Fitting a minibinder to a Bacillales amidophosphoribosyltransferase

A surface that mixes charged, polar and greasy side chains poses an awkward chemical problem. A binder gains by covering the greasy parts, but every polar group it buries along the way loses its water and needs a new partner. This site on a putative amidophosphoribosyltransferase from Bacillales had just such a mixture: exposed leucines and aromatic rings, a threonine-rich turn, and both acidic and basic patches.

The target sequence: MNCLICRQPITEVITWNSLFTLSSRNIEPQICRQCNEKLEPITGEQCRICSRPFSKLEPKFRKQDLCNDCFNWEHNPEWQGLLTQNISVFHYNNFLKDLLAQFKFRGDHELVNIFTEPIQTKFKQTFDQKKPTIIIPVPLSIERQYERGFNQAQSLASLLSQQPIEEILERSHTEKQSKKNRSERLLTASPFHLKPDINPAQYKSKNLLIIDDIYTTGTTLRQIAKVLQPLSPNSIKSLTLARS

The starting minibinder, 93 residues long: MTLREVLEEMHRAVKRGALMDELRQIVRRAQDERAGQSSGPSTPKEAQAAIALSEIFFQAIFEDDDDTAEDAIDVLAGMNPDDVLDNLYSRTH

Folding the sequences together gives this model.
Amino acid sequence: MNCLICRQPITEVITWNSLFTLSSRNIEPQICRQCNEKLEPITGEQCRICSRPFSKLEPKFRKQDLCNDCFNWEHNPEWQGLLTQNISVFHYNNFLKDLLAQFKFRGDHELVNIFTEPIQTKFKQTFDQKKPTIIIPVPLSIERQYERGFNQAQSLASLLSQQPIEEILERSHTEKQSKKNRSERLLTASPFHLKPDINPAQYKSKNLLIIDDIYTTGTTLRQIAKVLQPLSPNSIKSLTLARS
Amino acid sequence: MTLREVLEEMHRAVKRGALMDELRQIVRRAQDERAGQSSGPSTPKEAQAAIALSEIFFQAIFEDDDDTAEDAIDVLAGMNPDDVLDNLYSRTH
Repeated sequence: MNCLICRQPITEVITWNSLFTLSSRNIEPQICRQCNEKLEPITGEQCRICSRPFSKLEPKFRKQDLCNDCFNWEHNPEWQGLLTQNISVFHYNNFLKDLLAQFKFRGDHELVNIFTEPIQTKFKQTFDQKKPTIIIPVPLSIERQYERGFNQAQSLASLLSQQPIEEILERSHTEKQSKKNRSERLLTASPFHLKPDINPAQYKSKNLLIIDDIYTTGTTLRQIAKVLQPLSPNSIKSLTLARS
Repeated sequence: MTLREVLEEMHRAVKRGALMDELRQIVRRAQDERAGQSSGPSTPKEAQAAIALSEIFFQAIFEDDDDTAEDAIDVLAGMNPDDVLDNLYSRTH
């Protein structure tokens, strides 16, 4: 069997643990040990809201348990409290960057399945299992949908298919505007809207979970959280594969 | 380097596959070149706008949104370079 990432043969060392583990689950592993070890889970001290790891962060770029960026978000009345938390699974390193580019460029849908266990585990550890959580994948713009032919956030959301998955958002194409008011439009424009004909009552007091591939600045997730606020949800959180 | 040139170099670097470590070095080099200079204080509104536009710039370059990135560069290049460089440096960590 060949590794889904590097295409090298998977050479298993027969051990006592491997006999019990492999025979009781999936017959064969999907990726080799070397590739798996290049996926860097986020561990240790991290920003309470965005999962930014603090291990290499100078103290001047954090305030207690928040990075400076999240401190700024929470001290802006327009944005404070909109996104309760973003949980990220992995550091966005060169290996994962190349892996996600391979996924985007080649449309290799089997590749997303390597993230099933990490995503499901993080979901179970982080979110209340006693109440339903509604999964909301971040939509692509029409331009990006045309270029790629599929939505990576939707593929990641499918890994949580035991939860309701609701595609209730639209992302408008950014129109070129006059250079007048450019600063104001950049600061105020949101490309996200609720689809028409949704029933707001279906989302009232529900836990909403936005799914996306990469957390960079959190702008996208907060723009979405703002659009979701009129639905009166209990909480709006996000789960992202990587934190940049 | 001018602030515009720094932003354009960061945009090109991400297009070549650069991650935050390389972007941090670009910003740090620009900060070092300005050592001992000051553009004076910003108003709170100007400082807040620099933060928000820096966020929009980062989002755009990593999402390969060239139109938004170019618009953000045009606006940021006219802002207080000390504010912008400090915001960019913070975000690269």

All structures and effects on binding came from computational prediction, and none was measured. Each variant was made from the running best and compared with it.

G17Y+T68M was a far poorer predicted binder than the start. The binder's Gly17, in a loop, had only grazed the target's Asn94 and Lys97, while Thr68 in helix 4 had lightly brushed the target's Thr174 and Leu186. The variant could not be placed reliably, so its new contacts were unknown. Larger side chains may have crowded these margins, or the loop may have needed glycine's flexibility. Neither change was kept.

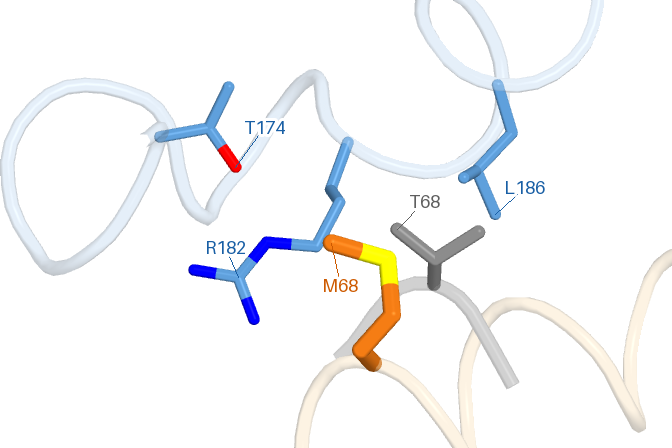
T68M beside the target's Thr174, Arg182 and Leu186, with the old side chain in gray, the new one in orange and target residues in blue. Here and below, any dashes link polar atoms that lie close in one sampled model; the text counts only contacts that most of the models share.

G17N alone ranked worse than the start, which remained the running best. Again the binding geometry was uncertain. Glycine can adopt backbone angles that are costly for most residues, and since it made so little contact here, its value may have lain in shaping the loop or simply leaving room.

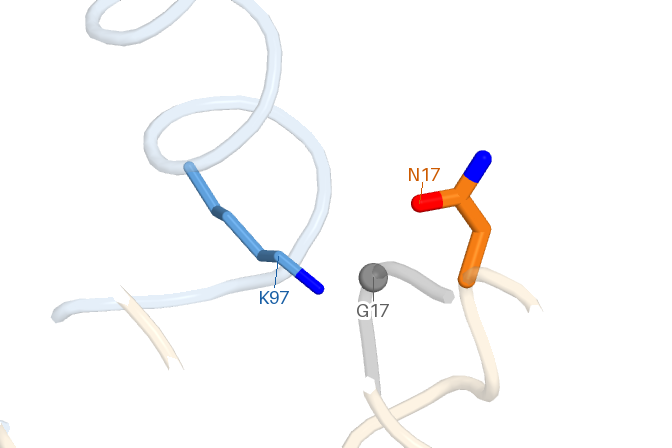
G17N near the target's Lys97.

E63D+R91L came out far ahead in the prediction and became the running best. In binder helix 3, the shorter Asp63 retained glutamate's salt bridge to the target's Arg171 and its hydrogen bond to Thr220. In helix 5, Leu91 gave up arginine's salt bridge to the target's Asp69 but still rested against that residue. Elsewhere, the binder's Gln59 and Asp71 gained hydrogen bonds to the target backbone at Thr219 and Gln177, respectively, and its Asp64 formed a salt bridge with the target's Arg144. This suggested a closer overall fit, although neither change could be credited separately.

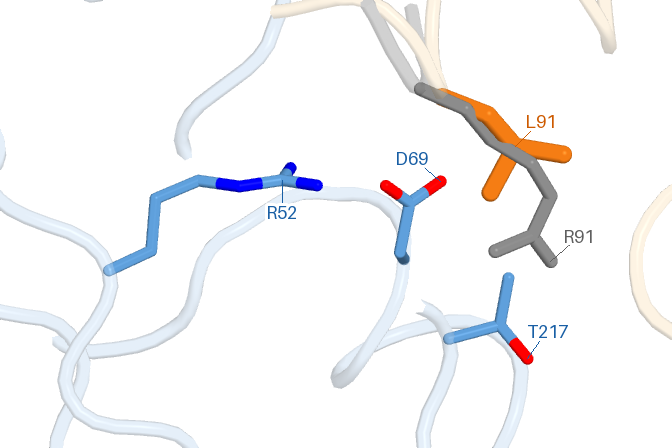
R91L with the target's Arg52, Asp69 and Thr217.

With L19G+H93Q, computed binding went down, and the pair was dropped. The binder's loop residue Leu19 had nestled against the target's Tyr92, Asn93, Asn94 and Lys97, whereas glycine held no lasting contact. At the binder's tail, Gln93 still lay against the target's Leu57, Glu58 and Phe61, but lacked histidine's hydrogen bond to Glu58. The binder's Asp71 also lost its hold on the target's Gln177. Stripping away the leucine seemed the likelier cause, though it was not tested alone.

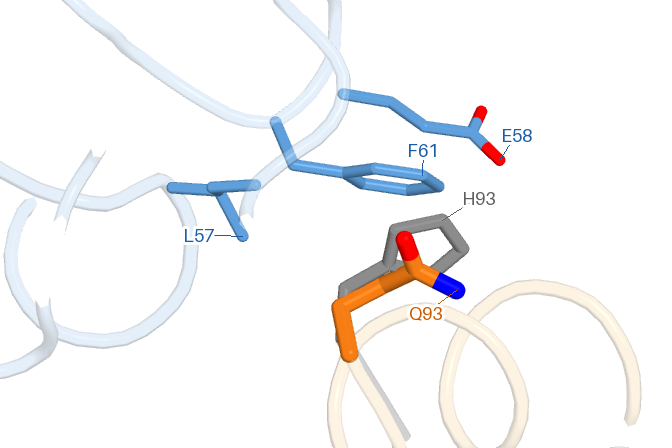
H93Q beside the target's Leu57, Glu58 and Phe61.

L91I was predicted to be advantageous and was carried forward. Where leucine had leaned on the target's Asp69, Ile91 made a hydrogen bond through its backbone to the target's Arg52. The backbone of the binder's Glu55 also gained a bond to the target's Thr219, while the binder's Asp64 lost its salt bridge. Isoleucine branches closer to the main chain than leucine does, so it may have helped by adjusting how the end of helix 5 sat.

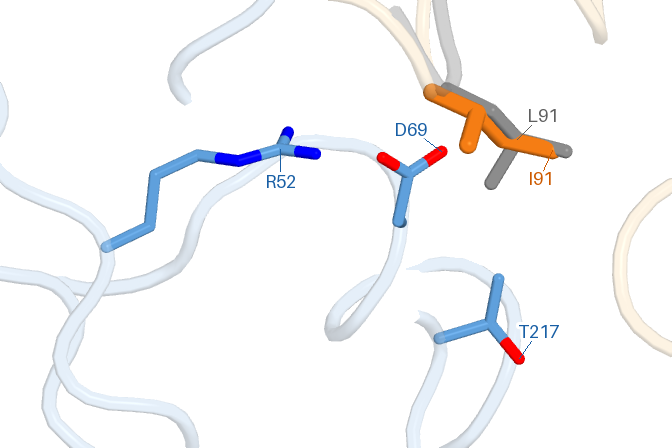
L91I with the target's Arg52, Asp69 and Thr217.

I51Y+D67K ranked far worse and was set aside. In helix 3, Tyr51 preserved isoleucine's contact with the target's Asn72 and reached Asp69 as well, forming a hydrogen bond. In helix 4, Asp67 had lain against the target's Lys176, but Lys67 found no stable partner. Placing a positive charge near that lysine was a plausible cost, as was the bulk of tyrosine. An added hydrogen bond did not guarantee a better prediction.

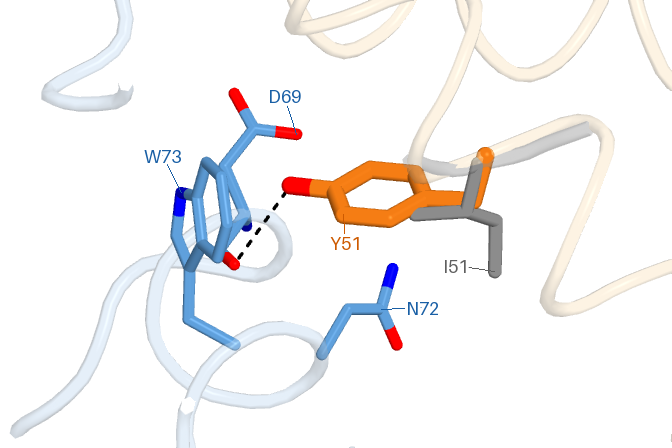
I51Y near the target's Asp69, Asn72 and Trp73.

L19E was predicted to be severely damaging, leaving the running best unchanged. Of the target patch that leucine had covered, from Tyr92 to Lys97, glutamate only skimmed Asn94. The whole binder moved: its Met20 left the target's Ser244 and its Glu55 left Trp73, while its Gln48 settled against the target's Trp73 and Trp79. A carboxylate is expensive to remove from water. Together with the earlier glycine variant, this pointed to Leu19 as a hydrophobic anchor.

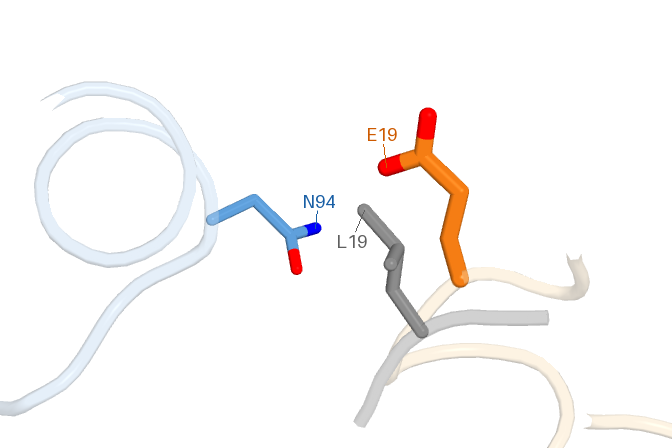
L19E near the target's Asn94, with the old binder laid onto the new pose.

Q48D left computed binding about where it was and was not adopted. Gln48, in binder helix 3, had touched the target's Asn76, and the shorter aspartate made no consistent contact. That peripheral interaction apparently contributed little.

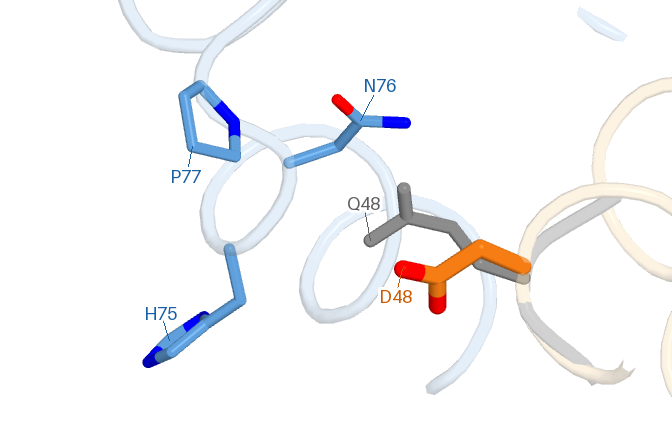
Q48D beside the target's His75, Asn76 and Pro77.

Q59F+D64E came out far behind in the prediction and was discarded. Gln59 in helix 3 had hydrogen-bonded to the target's Thr217 and Thr220 and to the backbone of Gly218, Thr219 and Thr220. The binder's Asp64, in the following loop, had used its own backbone to bond to the target's Arg144. No trustworthy arrangement emerged for the variant. Glutamate could in principle preserve a backbone bond, but a phenyl ring cannot replace an amide's hydrogen bonding, which made Q59F the stronger suspect.

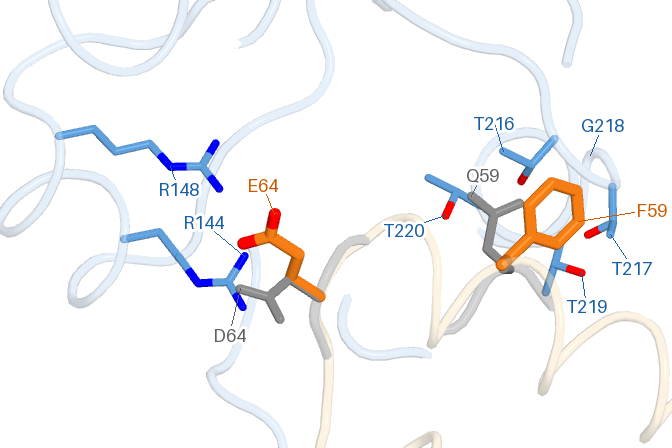
Q59F+D64E laid onto the earlier design's pose, with the target's Arg144, Arg148 and Thr216 through Thr220.

D71N sent computed binding sharply down and was not kept. Asp71 in helix 4 had formed a salt bridge with the target's Arg182, bonded to the backbone of Gln177, and touched Lys176 and Leu186. With asparagine, the binder's position became uncertain. Because the amide has nearly the same shape but no charge, the result suggested that this design relied on attraction to the basic patch.

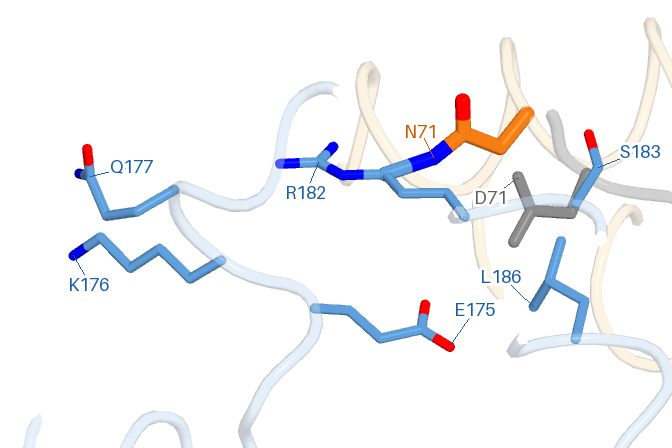
D71N among the target's Lys176, Gln177, Arg182 and Leu186.

D74Q+I91H was a much poorer predicted binder, so the running best stood. In helix 4, Gln74 still touched the target's Arg182 but lacked aspartate's salt bridge. His91 exchanged the backbone bond to the target's Arg52 for a hydrogen bond to Asp69 and contact with Thr217. Nearby, the binder's Ser90 and His93 lost hydrogen bonds to the target's Asn68 and Glu58. The missing charge, the rearranged tail or both could have been responsible.

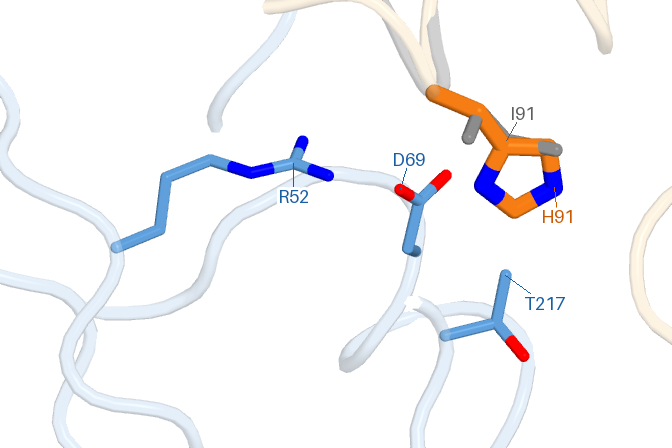
I91H with the target's Arg52, Asp69 and Thr217.

E55M+H93Q ranked better and became the running best. Glu55 in helix 3 had held its negative charge close to the target's Asp69. Methionine lay against that aspartate without the repulsion, preserving the contacts with the target's Trp73 and Thr217 and the backbone bonds to Thr217 and Thr219. Gln93 again lost histidine's bond to the target's Glu58, but this time its backbone bonded to Arg52, and the binder's Tyr89 took up a bond to Glu58. Relief of the charge clash was an appealing explanation, though the pair did not isolate it. H93Q had now appeared in both a losing and a winning combination.

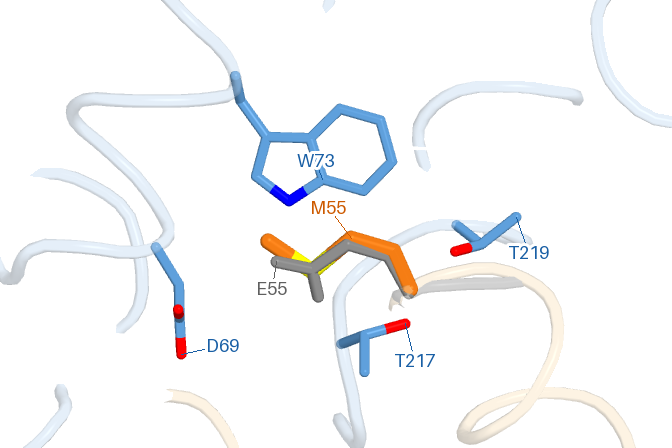
E55M among the target's Asp69, Trp73, Thr217 and Thr219.

A52I was predicted to be tolerated, with no clear gain, and alanine stayed. This helix 3 residue had scarcely reached the target's Asn76 and Leu187, whereas isoleucine pressed against both, along with Trp73 and Trp79. The binder's Gln93 meanwhile lost contact with the target's Leu57. The contacts did not explain why so much extra packing earned so little.

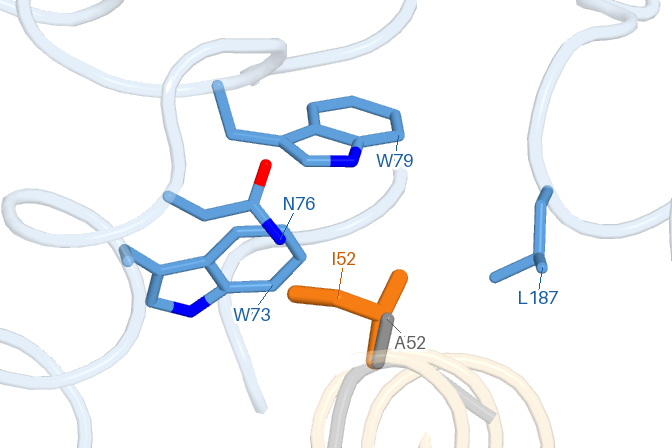
A52I with the target's Trp73, Asn76, Trp79 and Leu187.

T68N+E70D ranked about level with the running best and was not retained. In helix 4, Asn68 replaced threonine's faint contacts with a hydrogen bond to the target's Arg185 and packing against Leu186, and the binder's Asp71 gained a salt bridge to Arg185. However, shortening the binder's Glu70 removed its salt bridge to the target's Lys176, and contacts with the target's Thr174 and Glu175 also disappeared. Gains and losses may have cancelled.

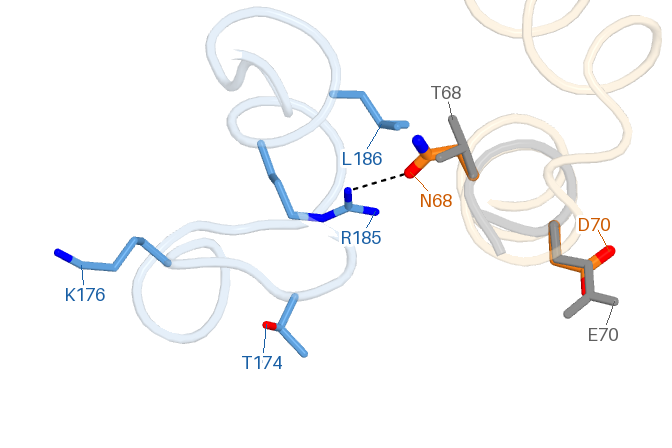
T68N+E70D near the target's Thr174, Lys176, Arg185 and Leu186.

L53M+F58T made little difference to computed binding and was also left behind. Both helix 3 positions kept their partners, Met53 against the target's Leu186 and Leu187, and Thr58 against its Thr217. The binder's Gln59 lost part of its grip on the target's Thr220, while its Gln93 gained a bond to the backbone of the target's Glu58. At least in combination, these positions seemed to allow some freedom of shape.

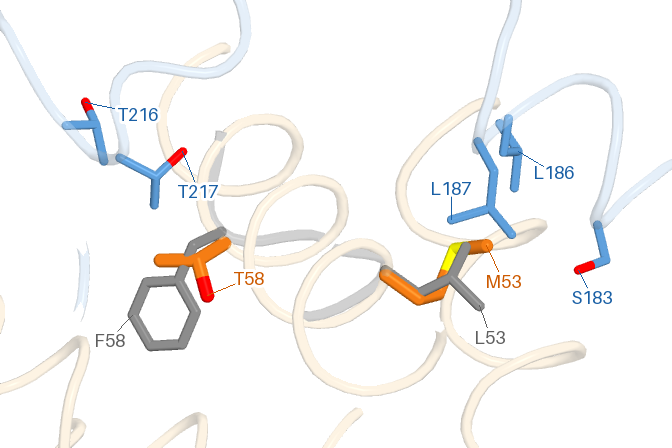
L53M+F58T beside the target's Ser183, Leu186, Leu187, Thr216 and Thr217.

D64E+D71K came out roughly even in the prediction and did not replace the running best. The binder's Glu64 kept the backbone bond to the target's Arg144 and added a salt bridge to Lys104. Lys71 lost aspartate's links to the target's Lys176, Gln177 and Arg182, touching only Leu186. After D71N this was surprising, and it showed that an acid at position 71 was not always required. The new salt bridge, or the intervening E55M+H93Q, may have compensated, but the contacts did not settle the question.

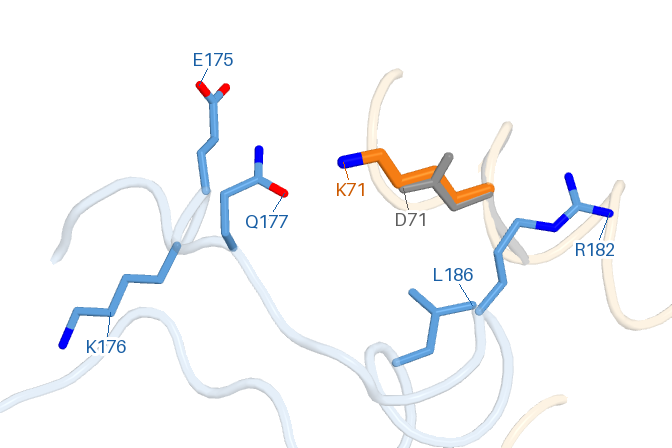
D71K among the target's Glu175, Lys176, Gln177, Arg182 and Leu186.

The best design overall carried E55M+E63D+R91I+H93Q, with position 91 having passed through leucine. It was a far better predicted binder than the start, and its interface was modelled with confidence.

Its sequence: MTLREVLEEMHRAVKRGALMDELRQIVRRAQDERAGQSSGPSTPKEAQAAIALSMIFFQAIFDDDDDTAEDAIDVLAGMNPDDVLDNLYSITQ

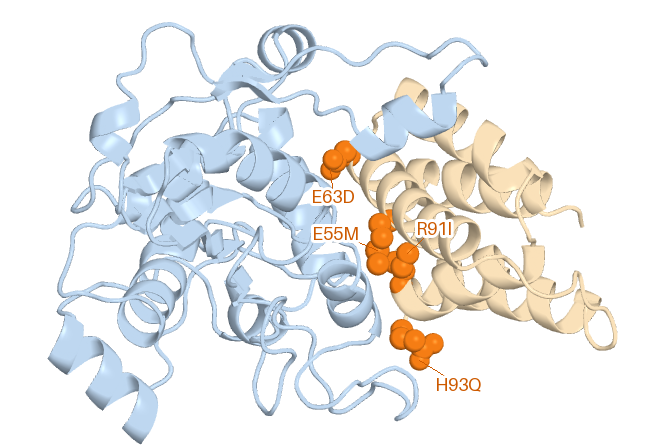
The whole final complex, with the target in pale blue, the binder in pale orange and the side chains that differ from the start as orange spheres.

Taken together, the predictions favored a binder with a polar centre flanked by nonpolar contacts. In helix 3, Gln59 supplied an amide to the target's turn from Thr217 to Thr220, Asp63 paired with the target's Arg171, and an uncharged Met55 lay beside the target's Asp69 and Trp73. Hydrophobic side chains at binder positions 53 and 56 covered the target's Leu186 and Leu187, while the binder's Leu19 anchored a separate patch around the target's Tyr92. Acids at binder positions 71 and 74 suited the target's Arg182, although the former was replaceable in one combination. Near the tail, isoleucine was the preferred residue at 91, its backbone meeting the target's Arg52.

The predictions argued against replacing the binder's Gly17, putting an acid at 19, or swapping Asp71 for asparagine alone. Less directly, paired changes cautioned against glycine at 19, an aromatic ring at 59, an acid at 55, and the combinations I51Y+D67K and D74Q+I91H. Extra bulk at 52 brought no clear predicted benefit, so matching the local chemistry appeared to matter more than simply touching more of the target.